# A nanobody against a Flavobacterium RelE/ParE toxin

A tryptophan on a strand stands out in this binding site, where every other residue belongs to a helix. The target is a type II toxin-antitoxin system RelE/ParE family toxin from Flavobacterium, possibly one domain of it, and the binder is a nanobody. All structures here are modelled, and every effect on binding is judged from the predicted interface rather than measured.

Target sequence: MEVIWTEKAEKTYSKNYEYLVENWSLTIAEKFDEEVLKTIDIISKNPHLGLYNRDFDFSSILVVKQITLFYTVVGGKILLLLFHDNRQKEVKDLF

Starting nanobody: QVQLQESGGGLVQAGGSLRLSCAASGSTFSILLMGWYRQAPGKEREFVAAIGSRGGAAYADSVKGRFTISRDNAKNTVYLQMNSLKPEDTAVYYCAVKQPLRPRFDYWGQGTQVTVSS

Numbering runs sequentially along each chain, without an antibody scheme. At the start, the binder's CDR1 lies against the target's Tyr13 and Tyr17, CDR2 meets Lys15, Glu18 and Val21, and CDR3 reaches the tryptophan, Trp5, along with Tyr13, Tyr17, Asp33, Val36 and Leu37. The binder's framework Phe47 touches the target's Leu26. Each variant is built on the best design so far, called the reference, and compared with it.

## Gly52Leu

Introducing Gly52Leu is predicted to lower binding. Gly52, in CDR2, only grazes the target's Glu18, and with leucine there the complex cannot be modelled with confidence. The loop may have no room for a bulky side chain, or may need glycine's backbone freedom.

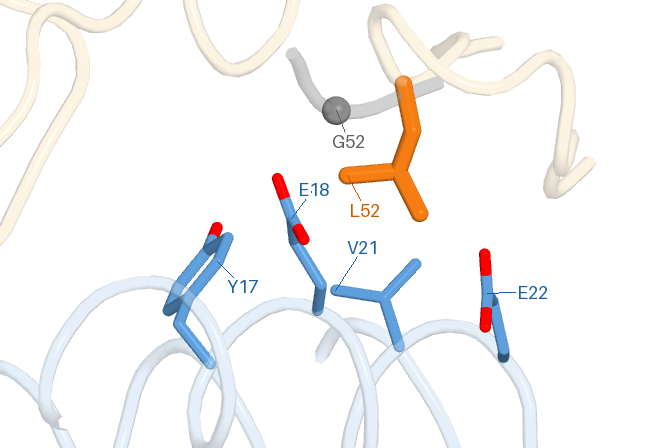
Gly52Leu with the target's Tyr17, Glu18, Val21 and Glu22; in close-ups the old side chain is gray, the new one orange and target residues blue. The close-ups each come from a single predicted structure, whose polar contacts are dashed; some don't hold up in repeat predictions, and the text doesn't count them.

## Ser30Asn/Ser53Glu

Against the reference, Ser30Asn/Ser53Glu likely wins on binding. Position 30, in CDR1, makes no lasting contact with either side chain. In CDR2, Glu53 gives up serine's side-chain hydrogen bond to the target's Glu18 but keeps the backbone one.

Placing one acid beside another looks unpromising, but the binder's Arg54 gains a salt bridge to Glu18 and hydrogen bonds to the target's Ser14 and Lys11 backbone. That rearrangement may explain the gain, though neither replacement can be credited alone. Both are carried forward.

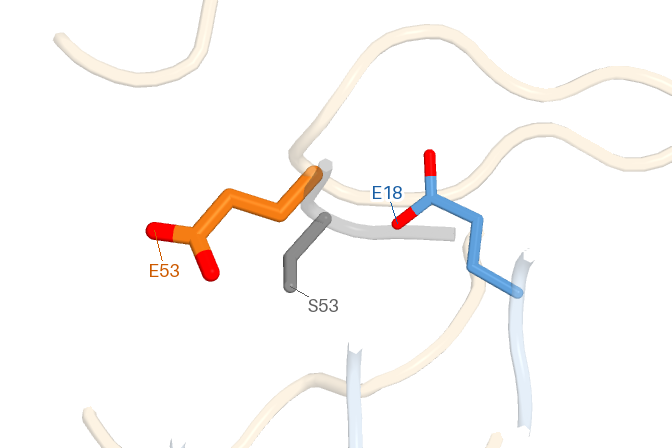
Ser53Glu beside the target's Glu18.

## Leu101Ile

The Leu101Ile variant's affinity probably sinks below that of the reference. Leu101, in CDR3, nestles among the target's Trp5, Tyr13, Asp33, Val36 and Leu37, with backbone hydrogen bonds to Tyr13 and Asp33. Isoleucine loses Val36 and Asp33, and the binder's Arg54 lets go of Ser14. The isomers are equally greasy, so I read this as shape: branching next to the backbone seems to fit the pocket less well.

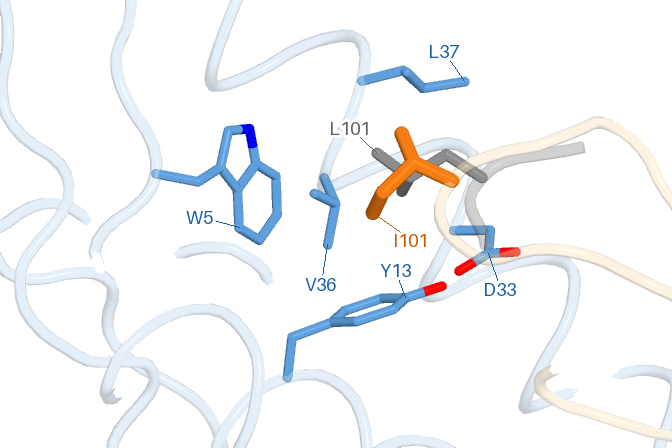
Leu101Ile among the target's Trp5, Tyr13, Asp33, Val36 and Leu37.

## Leu32Glu

Scored against the reference, Leu32Glu is predicted to bind worse. Leu32, in CDR1, rests on the target's Tyr13, Ser14 and Tyr17. Glutamate keeps only Tyr17 and brings its charge near the target's Glu18, while the binder's Arg54 loses its Ser14 contacts and its salt bridge to Glu18. Repulsion and reduced packing are plausible causes.

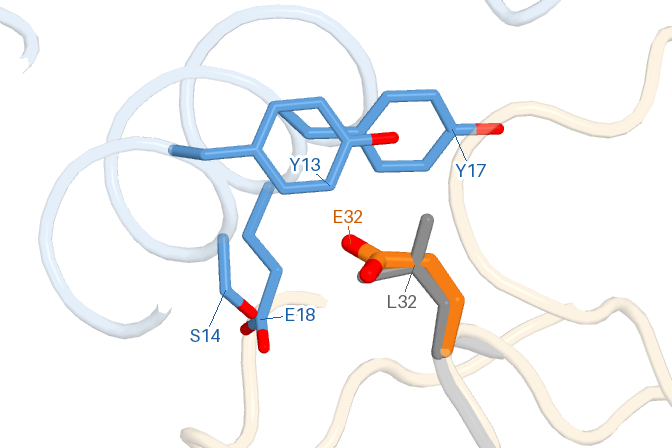
Leu32Glu with the target's Tyr13, Ser14, Tyr17 and Glu18.

## Leu32Asn

After Leu32Asn, the binder is expected to hold the target far more loosely than the reference does. No reliable arrangement of the complex emerges, so there are no new contacts to inspect. Asparagine gives up the nonpolar surface that leucine lays against the target's tyrosines, and may be too short to make a useful hydrogen bond in return.

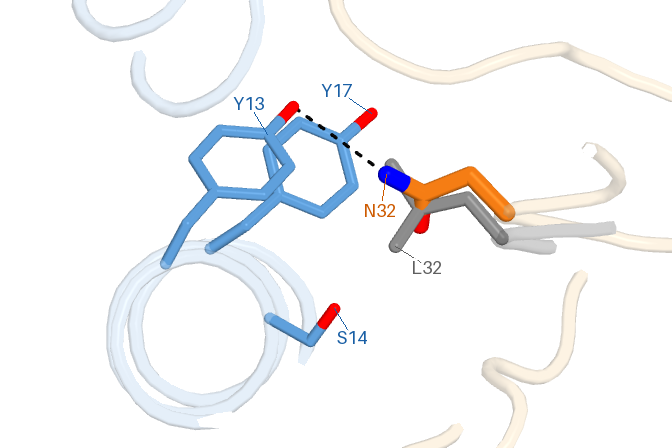
Leu32Asn with the target's Tyr13, Ser14 and Tyr17.

## Pro103Val

Introducing Pro103Val should raise binding, by the prediction. Pro103, in CDR3, merely brushes the target's Glu30. Valine sits against Glu30, Asp33 and Glu34 and adds a backbone hydrogen bond to Asp33. Unlike proline, it has a backbone NH to donate, and its compact side chain can lie along the carbon stems of these acids, which probably accounts for the better fit. Val103 joins the reference.

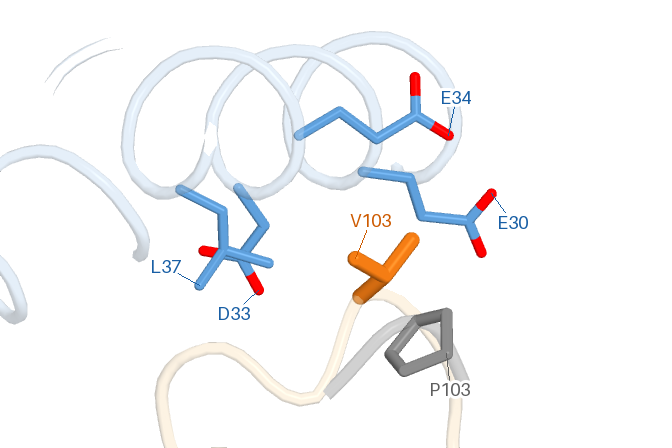
Pro103Val with the target's Glu30, Asp33, Glu34 and Leu37.

## Lys98Val

Against the reference, Lys98Val likely loses on binding by a wide margin. Lys98, in CDR3, lies along the target's Tyr17 and forms a salt bridge with Asp33. Valine has neither the reach nor the charge for that double job, which may be why the variant finds no convincing placement on the target.

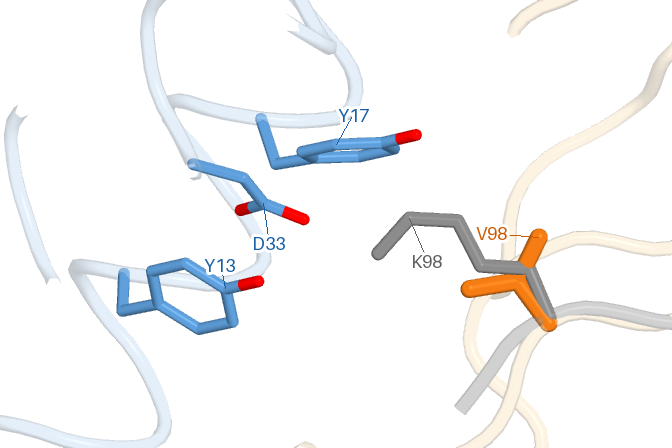
Lys98Val laid onto the earlier design's pose, with the target's Tyr13, Tyr17 and Asp33.

## Glu53Arg/Ala58Gly

The affinity of Glu53Arg/Ala58Gly probably falls below the reference's. Arg53 removes the like-charge pairing with the target's Glu18, yet forms no salt bridge and keeps just the backbone hydrogen bond. Further along CDR2, Gly58 lacks the methyl group that rested on the target's Val21 and hardly reaches it. The binder's Arg54 also loses the target's Lys11 and Ser14. Either replacement, or both, could be responsible.

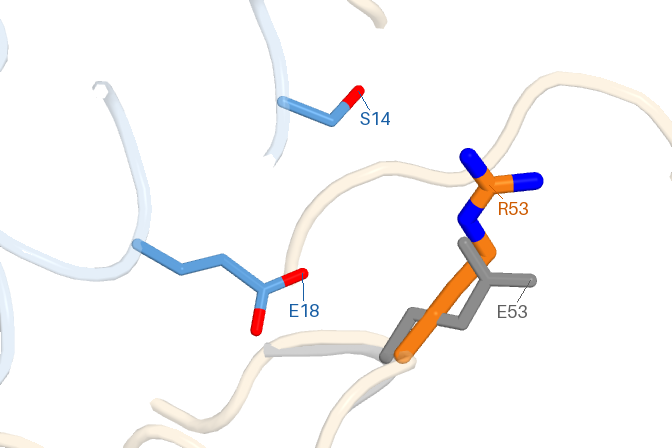
Glu53Arg with the target's Ser14 and Glu18.

## Arg54Tyr

Compared with the reference, Arg54Tyr is computed to bind about equally well. Tyrosine gives up arginine's salt bridge to the target's Glu18 and its hydrogen bonds to Lys11 and Ser14, and the binder's Val103 loses its packing against Asp33. However, the ring spreads over Lys11, Ser14, Lys15 and Glu18, and the backbone bond to Glu18 survives. Broad packing can apparently stand in for the polar contacts at this CDR2 position. The reference keeps Arg54.

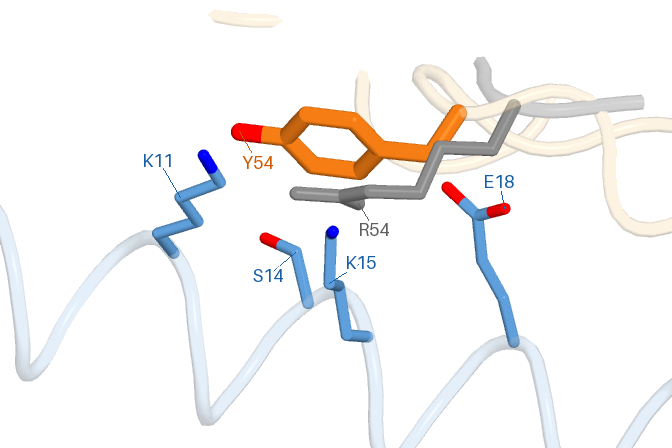
Arg54Tyr with the target's Lys11, Ser14, Lys15 and Glu18.

## Arg104Gly

After Arg104Gly, the modelled binder grips the target more loosely than the reference does. Arg104, in CDR3, forms a salt bridge with the target's Glu34, whereas glycine only skims Glu30. The neighbouring Val103 also loses its hold on Asp33 and Glu34, suggesting that the arginine helps seat this whole stretch of loop on the acidic helix.

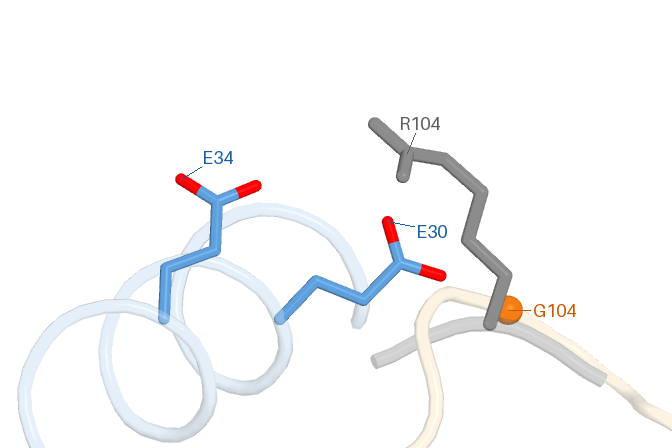
Arg104Gly with the target's Glu30 and Glu34.

## Leu32Gln

Introducing Leu32Gln is predicted to strengthen binding. Glutamine gives up leucine's contact with the target's Ser14, but stays against Tyr13 and Tyr17 and adds a hydrogen bond to Tyr13. It is a methylene longer than asparagine and lacks glutamate's charge, which plausibly lets it both pack and bond without repelling the target's Glu18.

The binder's Arg54 loses its hydrogen bonds to Lys11 and Ser14, so these appear dispensable. Gln32 is carried forward.

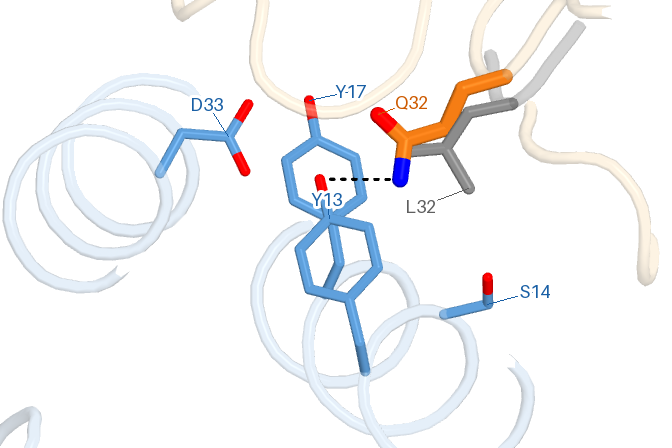
Leu32Gln with the target's Tyr13, Ser14, Tyr17 and Asp33.

## Leu101Lys/Val103Lys

Leu101Lys/Val103Lys likely loses heavily to the reference on binding. The prediction settles on no trustworthy complex. Lys101 would put a charge into the largely nonpolar pocket around the target's Trp5, and Lys103 would put a long chain where valine fits against Glu30, Asp33 and Glu34. Both are plausible liabilities, and this variant cannot separate them.

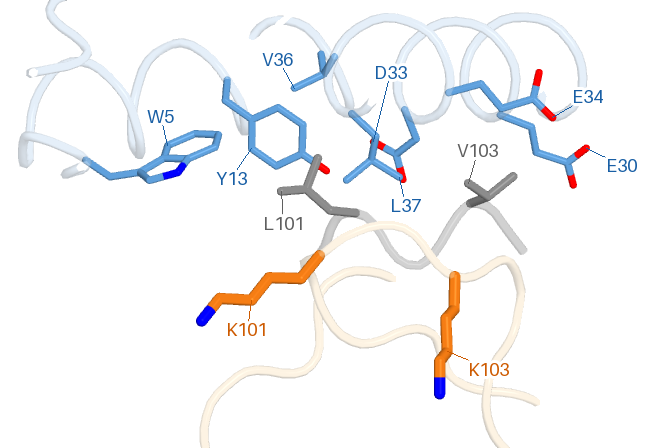
Leu101Lys/Val103Lys laid onto the earlier design's pose, with the target's Trp5, Tyr13, Glu30, Asp33, Glu34, Val36 and Leu37.

## Val103Arg

The Val103Arg variant's affinity probably drops far below the reference's. Despite the target's nearby Glu30, Asp33 and Glu34, arginine keeps no consistent contact. The damage spreads: the binder's Gln32 loses its packing against Tyr13, Lys98 slips off Tyr17, and Arg104 loses its salt bridge to Glu34. A compact fit seems to matter more here than complementary charge.

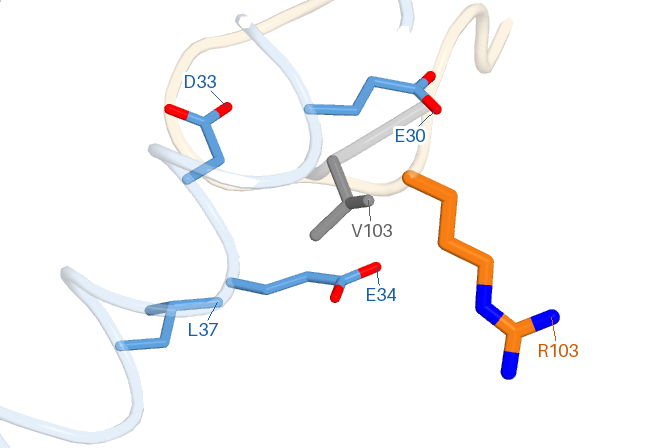
Val103Arg with the target's Glu30, Asp33, Glu34 and Leu37.

## Gly56Asp

Set against the reference, Gly56Asp is predicted to bind much worse. Gly56, in CDR2, makes a backbone hydrogen bond to the target's Glu18, and with aspartate the binder's position becomes uncertain. The new carboxylate would sit near the target's Glu18 and Glu22, and any side chain might strain the turn, so charge and geometry are both candidates.

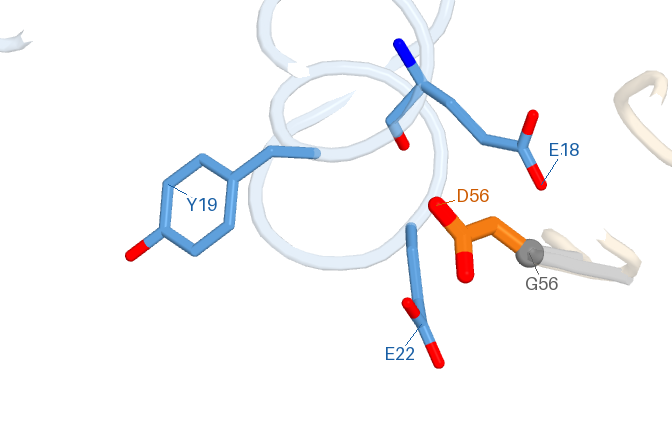
Gly56Asp laid onto the earlier design's pose, with the target's Glu18, Tyr19 and Glu22.

## Phe105Gly

After Phe105Gly, the binder is expected to hold on far less tightly than the reference. Phe105, in CDR3, lies against the target's Leu26, and without its ring no well-defined complex is predicted. Glycine removes a hydrophobic contact and probably loosens the loop as well.

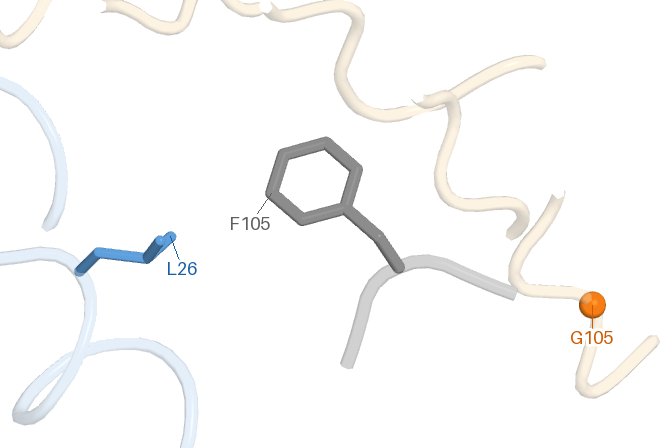
Phe105Gly laid onto the earlier design's pose, with the target's Leu26.

## Ala57Arg

Introducing Ala57Arg is predicted to leave binding essentially intact. Alanine and arginine alike make only glancing contact with the target's Val21 and Glu22, and no salt bridge forms. This CDR2 side chain probably points away from the interface. The reference keeps Ala57.

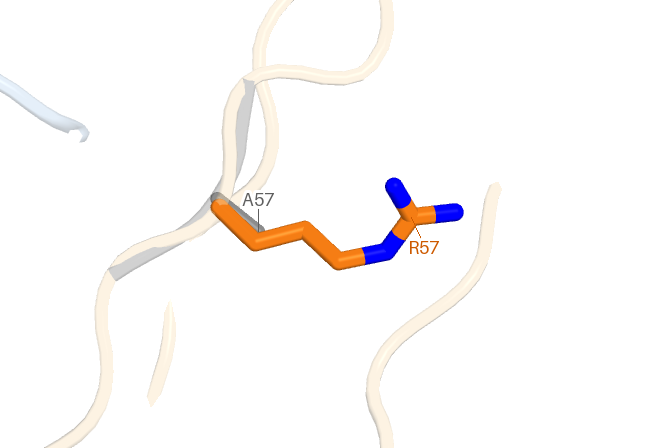
Ala57Arg, with no target residue close enough to be drawn.

## The final design

The best design overall carries Ser30Asn/Leu32Gln/Ser53Glu/Pro103Val. It has a confidently modelled interface and is predicted to bind far better than the starting nanobody.

Final sequence: QVQLQESGGGLVQAGGSLRLSCAASGSTFNIQLMGWYRQAPGKEREFVAAIGERGGAAYADSVKGRFTISRDNAKNTVYLQMNSLKPEDTAVYYCAVKQPLRVRFDYWGQGTQVTVSS

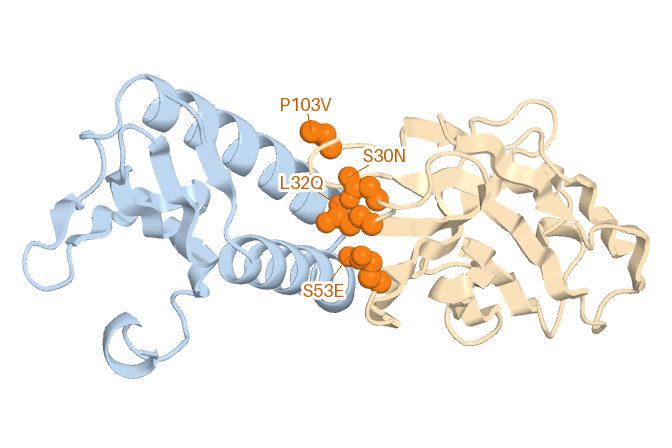
The whole final complex, with the target pale blue, the binder pale orange and the side chains that differ from the start as orange spheres.

## What this target wants from a binder

The predictions favor a CDR3 that combines close packing with well-placed positive charges. They prefer leucine at binder position 101, in the pocket formed by the target's Trp5, Tyr13, Val36 and Leu37, and phenylalanine at 105 against Leu26. The binder's Lys98 and Arg104 pair with the target's Asp33 and Glu34. Between them, position 103 does best with compact valine, whose backbone can bond to Asp33.

In CDR1, position 32 favors glutamine, neutral and long enough to lie against the target's tyrosines while bonding to Tyr13. CDR2 holds the target's Glu18 through the backbone of binder residues 53 to 56, and glycine is preferred at 52 and 56. Position 54 accepts arginine or tyrosine, and 57 alanine or arginine.

The predictions argue against bulk at 52, acids at 32 and 56, asparagine at 32, isoleucine at 101, and trimming the side chains at 98, 104 or 105. They also warn against adding positive charge simply because the site is acidic: arginine at 103, surrounded by the target's acids, is computed to bind far worse than valine.